Side-chain swaps in a nanobody against a Leptospiraceae ATPase domain protein

The target was a histidine kinase/HSP90-like ATPase domain-containing protein from a Leptospiraceae bacterium, with the sequence: MYQSAPMLDCSFRYRGLPDQDLITAFGSILRIQLEKKGTTNRVKEDAFAVLIEALQNALKHGASADAPGYQLPICHWELDDTPGPTEYDLSIVVRNDINADQARGLELLWLKYLSMDMSERNHYYRELRRSTQISSDGNAGLGLLEIARRATGGLQFQIRKRHAHIYRYSLSVTVTITTDTV

The starting nanobody, numbered sequentially along its chain, was: QVQLQESGGGLVQAGGSLRLSCAASERADDILIMGWFRQGPGKEREFAAAIGEIRGSTYYADSVKGRFTISRDNDKNTVYLQMNSLKPDDTAVYYCAAATEMALNTGGYHRGDFYWGQGTQVTVSS

The two are predicted to dock like this:
Amino acid sequence: MYQSAPMLDCSFRYRGLPDQDLITAFGSILRIQLEKKGTTNRVKEDAFAVLIEALQNALKHGASADAPGYQLPICHWELDDTPGPTEYDLSIVVRNDINADQARGLELLWLKYLSMDMSERNHYYRELRRSTQISSDGNAGLGLLEIARRATGGLQFQIRKRHAHIYRYSLSVTVTITTDTV
Amino acid sequence: QVQLQESGGGLVQAGGSLRLSCAASERADDILIMGWFRQGPGKEREFAAAIGEIRGSTYYADSVKGRFTISRDNDKNTVYLQMNSLKPDDTAVYYCAAATEMALNTGGYHRGDFYWGQGTQVTVSS
Repeated sequence: MYQSAPMLDCSFRYRGLPDQDLITAFGSILRIQLEKKGTTNRVKEDAFAVLIEALQNALKHGASADAPGYQLPICHWELDDTPGPTEYDLSIVVRNDINADQARGLELLWLKYLSMDMSERNHYYRELRRSTQISSDGNAGLGLLEIARRATGGLQFQIRKRHAHIYRYSLSVTVTITTDTV
Repeated sequence: QVQLQESGGGLVQAGGSLRLSCAASERADDILIMGWFRQGPGKEREFAAAIGEIRGSTYYADSVKGRFTISRDNDKNTVYLQMNSLKPDDTAVYYCAAATEMALNTGGYHRGDFYWGQGTQVTVSS
């Protein structure tokens, strides 16, 4: 019985190129799920904004990709209450194919990150979250700065090669949600 | 899965030069980054230089910048580290590293999915 579990795991998975109406519908579903958890309005708005930004980036790149070998985008989110009875993690994952020009800024960002020790990386991350400027270095900012400000549980991205000049981009975001109810 | 073979290490006098090579096999077309790390006696392994596949971007640690040059021969899946003006402080085991994905965590955690070579000793005598 779904409603009788001491932990509530809810997930949603979509494979395909969502149009704007579907993006709006996905946001509404997430908002309803968060209302059932008793979340604050700020948390709901942050979670909604992260999902919409991630999906719009996937639509933007998917709509322009008509080359052979491109795969459909994937969007997945889930609520996981493993942290505790008044604390949930919302995990959002979006995957889509990008070209080499879109990946260029991320390559340079990654190389710089590799050169840093742990202390430098922690400092860099704190400065990144406080910044109000959006980087103009290619596509390193596939909405990453705007998402990072809201990703209280962290942000990951990764790229791997699929074919010559086609790369699979994966963005994972965690929003930590605190509720009034237990 | 990715196998890396270093060569070119050895003993050299201070001020001298040495060229390291690292050849990749098995899934070599999947490699997005190749580079070099080094570990001196009693020290932690530290970044030296790396080169990206997508645009050929290079990046160097401050301690080697201007003295070391990394380059890649894509036809042979081989990366080179030209080391000039060597100092005794450059004495280390040099490890080739390769990654088949670029992954970054902004939450203060990162786990490199690097494949590593066995290392080659570079010794710089006074």

The site comprised a helical face, within target residues A100 to Y125, and neighbouring strands carrying G154 to K161 and Y167. The binder's CDR2 lay against the helical face, while CDR1 and CDR3 reached both regions. All structures and outcomes were computed, and none was measured. Every swap was made in the binder, and each mutant was compared with the reference, the best design up to that point.

In silico, the affinity of the L104S/G108L/F114W mutant fell far below that of the reference. In CDR3, L104 had packed on target Y113 and F157, G108 had grazed target M118 and N122, and F114 had rested on target L114. Serine may have removed needed hydrophobic surface, but the mutant had no reliable pose in which to check this.

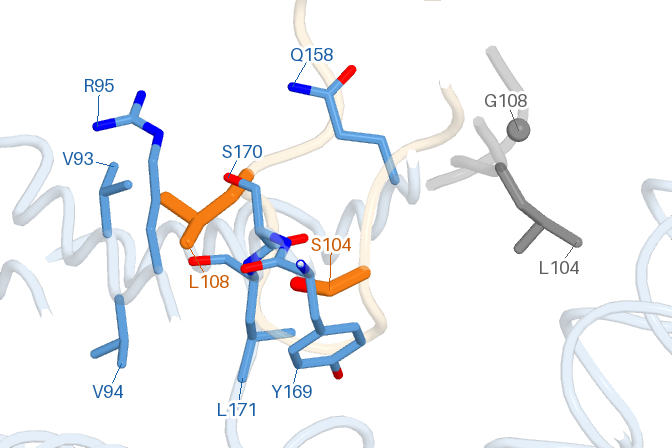
L104S and G108L on the reference pose near target R95, Q158 and Y169, with old side chains gray, new ones orange and target residues blue. Each close-up shows one of several predicted models, with close polar atoms joined by dashes; the text follows the consensus of the predictions, so the two can differ.

The I33F/R55K/Y109E mutant was predicted to bind much less tightly. I33 in CDR1 had sat against target W110, L111 and L114, R55 in CDR2 had formed a salt bridge with target D101, and Y109 had brushed target Y113. A rigid ring at 33 might have crowded the helix, although the complex could not be placed with confidence.

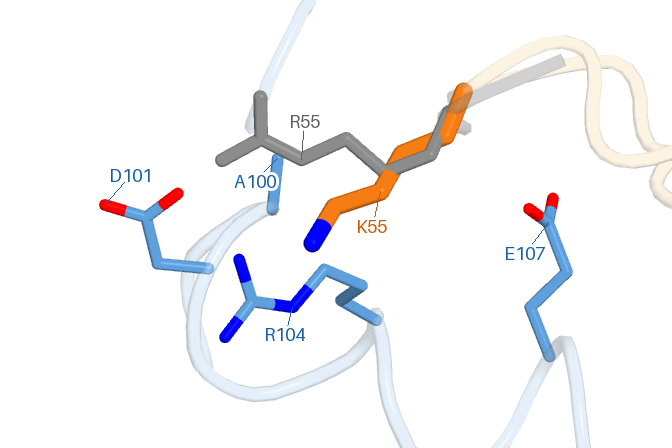
R55K on the reference pose, with target D101, R104 and E107.

After I33L, E53L and T106Q, the binder showed a large predicted loss in affinity. Besides altering the packing at 33, these swaps removed the carboxylate of E53, which had bonded to target K161 and Y167, and replaced T106, which had hydrogen-bonded to the backbone of target L155. No dependable pose emerged to apportion the loss.

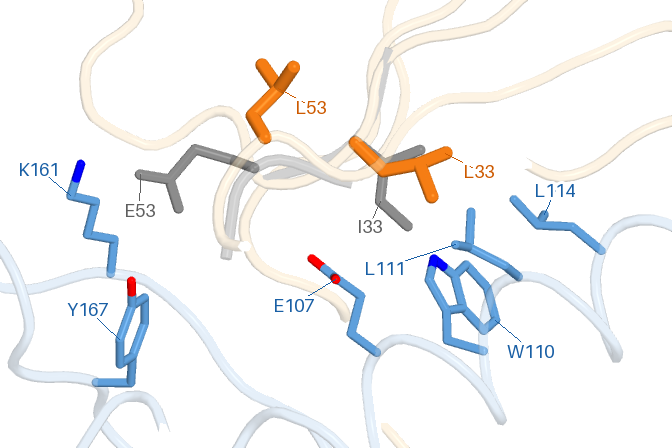
I33L and E53L on the reference pose, with target W110, L111, K161 and Y167.

Computed affinity also declined steeply for I33L/Y59M. Y59 in CDR2 had covered target L111, K112 and S115, so both swaps reshaped nonpolar contacts with one helix. The binding mode became uncertain, and neither swap could be blamed individually.

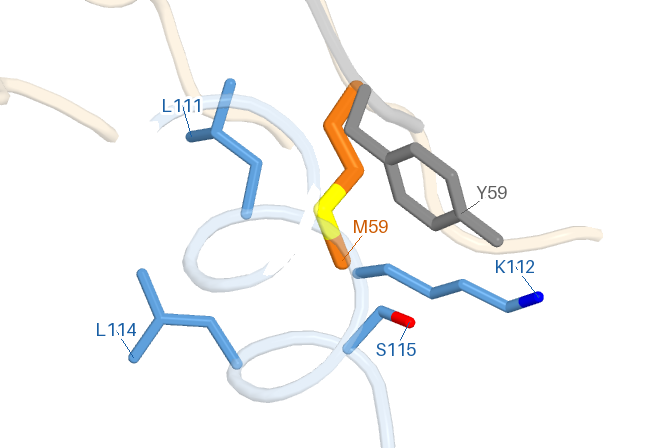
Y59M on the reference pose, with target L111, K112 and S115.

The M34V/T106E/H110S mutant was expected to bind far more weakly and had no settled pose. M34 had made no steady contact, but T106 had packed on target Y125, and H110 had packed on and hydrogen-bonded to target Y113. A charge at 106, beside the target's backbone, may have been costly to bury.

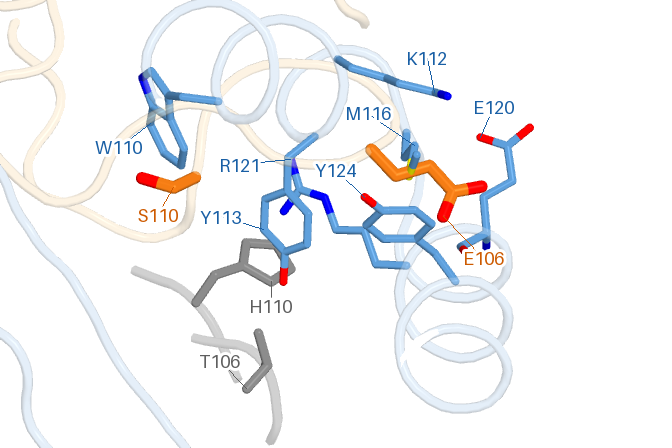
T106E and H110S on the reference pose, near target W110, Y113 and R121.

With M102N, L104M and G108Y came a sharp drop in modelled affinity, again without a trustworthy structure. M102 had packed on target E107, W110 and I159, and it and L104 had paired through their backbones with target I159 and F157, respectively. A polar amide plausibly suited this largely hydrophobic setting poorly, though the other swaps may have contributed.

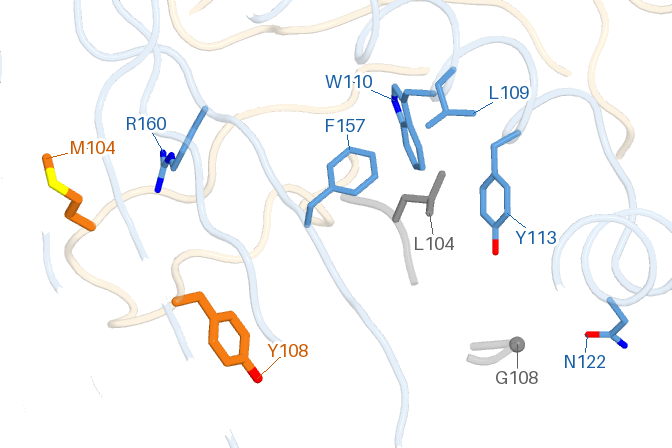
L104M and G108Y on the reference pose, near target W110, Y113 and F157.

In silico, E53W/G107P fell well short of the reference. Tryptophan could not reproduce the salt bridge from E53 to target K161, and proline would have constrained CDR3 where G107 skimmed target G154 and L155. Either might explain why no convincing pose was found.

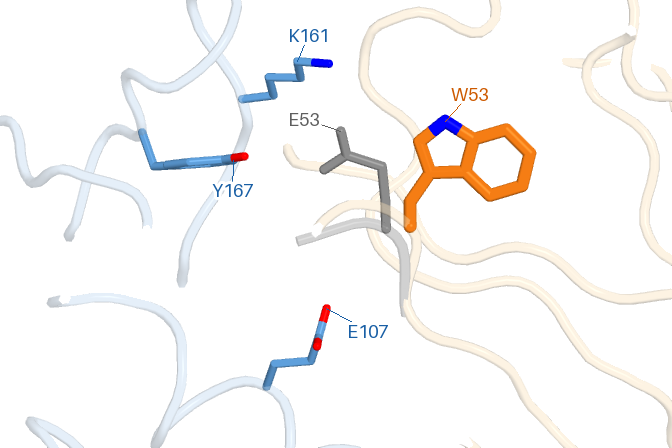
E53W on the reference pose, with target E107, K161 and Y167.

The R55A/L104F/N105Q mutant was predicted to bind more tightly and became the reference. F104 retained leucine's contacts and also reached target Y125 and L155, suggesting that the ring filled this hydrophobic recess better. Q105 still packed on target Q156 and gained a hydrogen bond between its backbone and target Y113. A55 gave up the salt bridge to target D101 but relieved a like-charge approach to target R104. Elsewhere, binder E101 formed a salt bridge with target R160. The gain could be credited only to the swaps together.

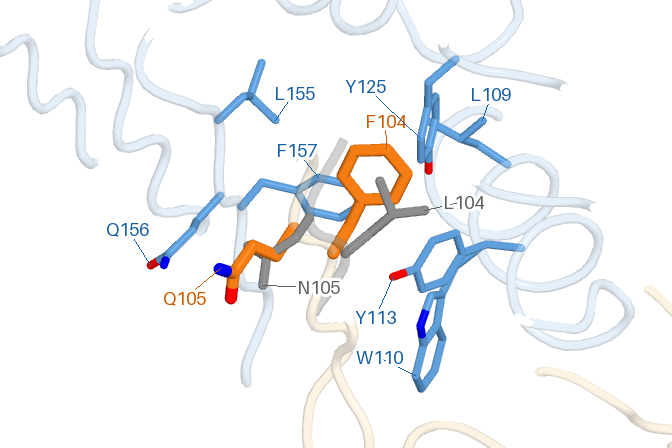
L104F and N105Q, with target Y113, Y125, L155, Q156 and F157.

After Y59Q and T100S, predicted affinity was on par with the new reference, which was kept. Q59 still lay on target L111 and S115 but lost K112, while S100, like threonine, scarcely reached target I159 and R160. The ring at 59 thus appeared dispensable.

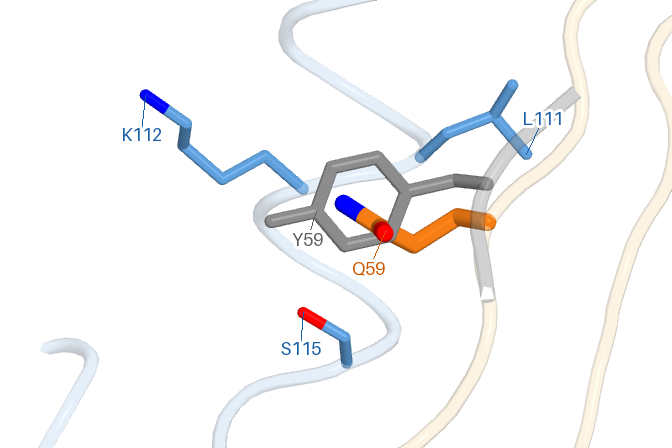
Y59Q, with target L111, K112 and S115.

Computed affinity was likewise about level for G56Q/Y59D, and the reference stood. Q56 lost the backbone hydrogen bond that glycine had made to target E107, and D59 traded tyrosine's packing for a hydrogen bond to target S115. New packing by binder L32 and F114 may have offset the losses.

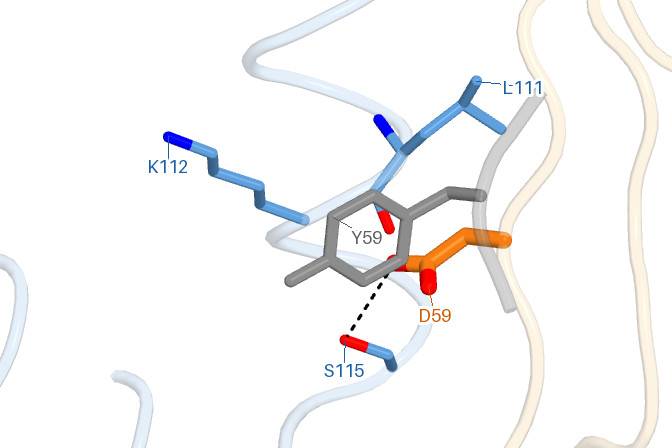
Y59D, with target L111, K112 and S115.

The I54R/S57K/E101D mutant was expected to bind much less tightly. I54 had packed on target A103 and Y167, S57 had hydrogen-bonded to target E107, and binder E101 had engaged target Q158 and R160. Long cationic side chains may have fitted poorly near target R104, and aspartate had less reach than glutamate, but no reliable pose supported either explanation.

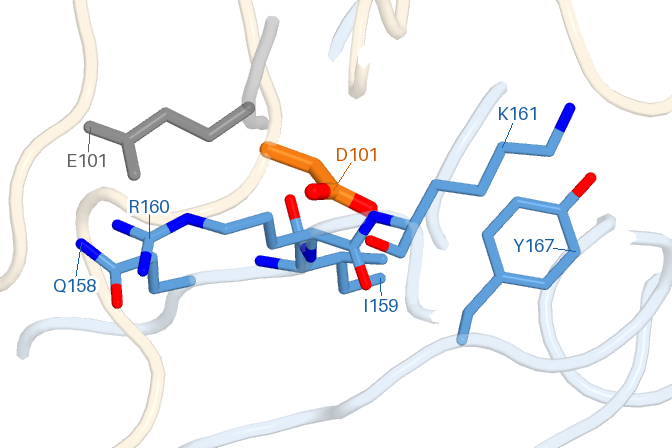
E101D on the reference pose, with target Q158, R160 and K161.

Following E101V and Q105E, modelled affinity was essentially unchanged, so neither was retained. V101 packed on target Q158 and R160 in place of glutamate's polar bonds, while E105 added a hydrogen bond to target Q156. The salt bridge seemed replaceable, at least in this combination.

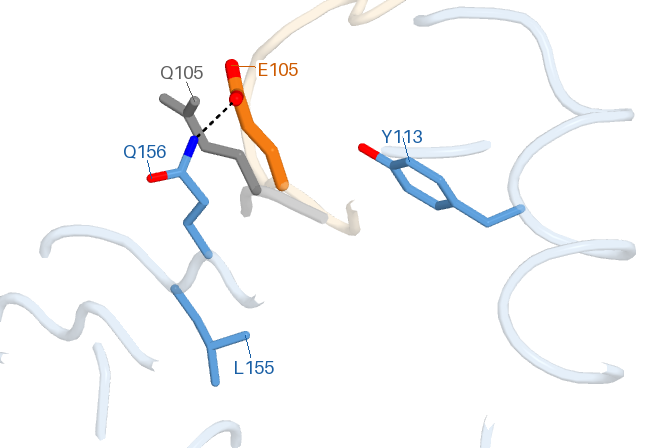
Q105E, with target Y113, L155 and Q156.

In silico, I33A/M102I improved on the reference and replaced it. A33 touched only target W110, giving up L111 and L114. I102 kept methionine's packing on target E107 and W110 and its backbone bond to I159, and also packed on I159. Binder E53 regained its hydrogen bond to target Y167. Isoleucine favors strand conformations and may have steadied the pairing, with alanine making room around the target's tryptophan, but neither swap was tested alone.

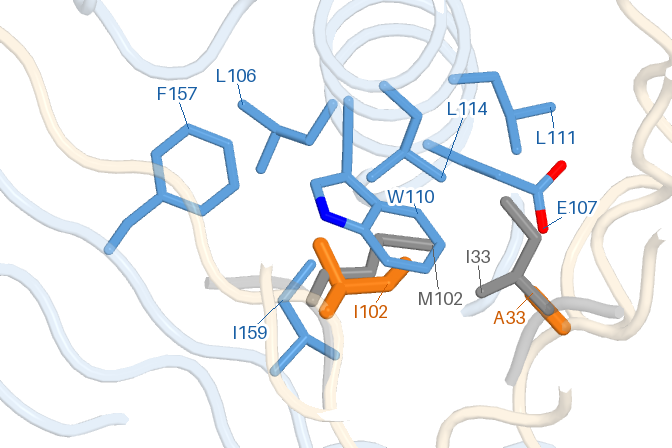
M102I and I33A, with target E107, W110, L111, L114 and I159.

The E53M/G107I mutant was predicted to bind less tightly and was set aside. M53 kept the backbone bond to target E107 but lost the hydrogen bond to Y167, while I107 added packing on target G153 and G154. Every mutant lacking E53 had declined, consistent with a useful polar contact there, although each carried other swaps.

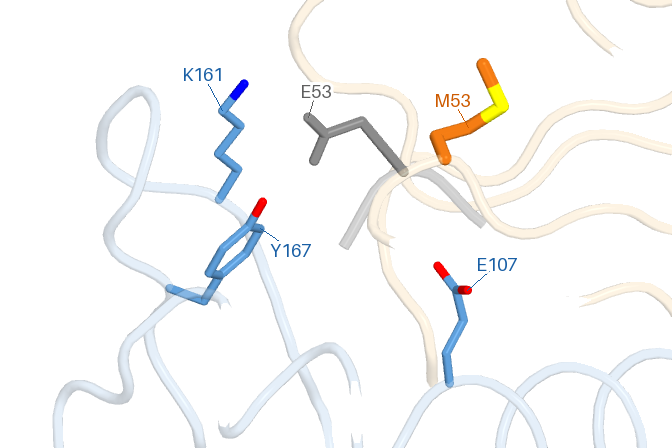
E53M, with target E107, K161 and Y167.

After A103V and F114D, the binder showed parity in predicted affinity, leaving the reference in place. V103 preserved the backbone hydrogen bond to target W110 and added packing on Q158, whereas D114 lost phenylalanine's contact with target L114. The effects may have cancelled, or both may have been small.

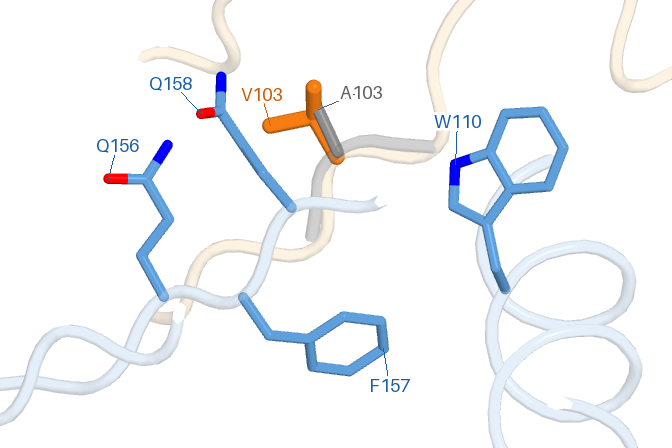
A103V, with target W110, Q156, F157 and Q158.

The best design overall carried I33A, R55A, M102I, L104F and N105Q. It had a confidently modelled interface and was predicted to bind far better than the starting nanobody. Its sequence was: QVQLQESGGGLVQAGGSLRLSCAASERADDILAMGWFRQGPGKEREFAAAIGEIAGSTYYADSVKGRFTISRDNDKNTVYLQMNSLKPDDTAVYYCAAATEIAFQTGGYHRGDFYWGQGTQVTVSS

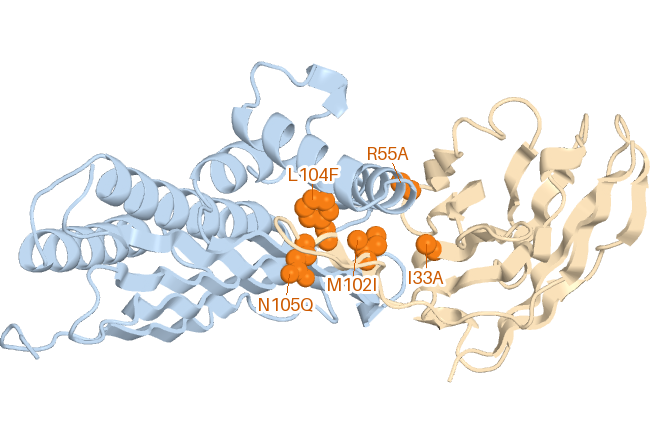
The final complex, with the target pale blue, the binder pale orange and side chains that differ from the start as orange spheres.

Overall, the predictions favored a CDR3 paired backbone to backbone with target I159, F157 and L155, through binder positions 102, 104 and 106. They favored a branched hydrophobe at 102 against target W110 and I159, an aromatic ring at 104 among target L109, Y113, L155 and F157, and threonine at 106. In CDR2, they favored backbone and S57 hydrogen bonds to target E107, a hydrophobe at 54, glutamate at 53 for target Y167, and a small neutral residue at 55 beside target R104. Alanine sufficed at 33, and positions 56, 59, 100, 101, 103, 105 and 114 tolerated some variation. Although always made in combination, the changes the predictions argued against were leucine or phenylalanine at 33, loss of E53, positive charges at 54 and 57, small polar residues at 102 or 104, longer side chains at 106, and replacement of the glycines at 107 and 108.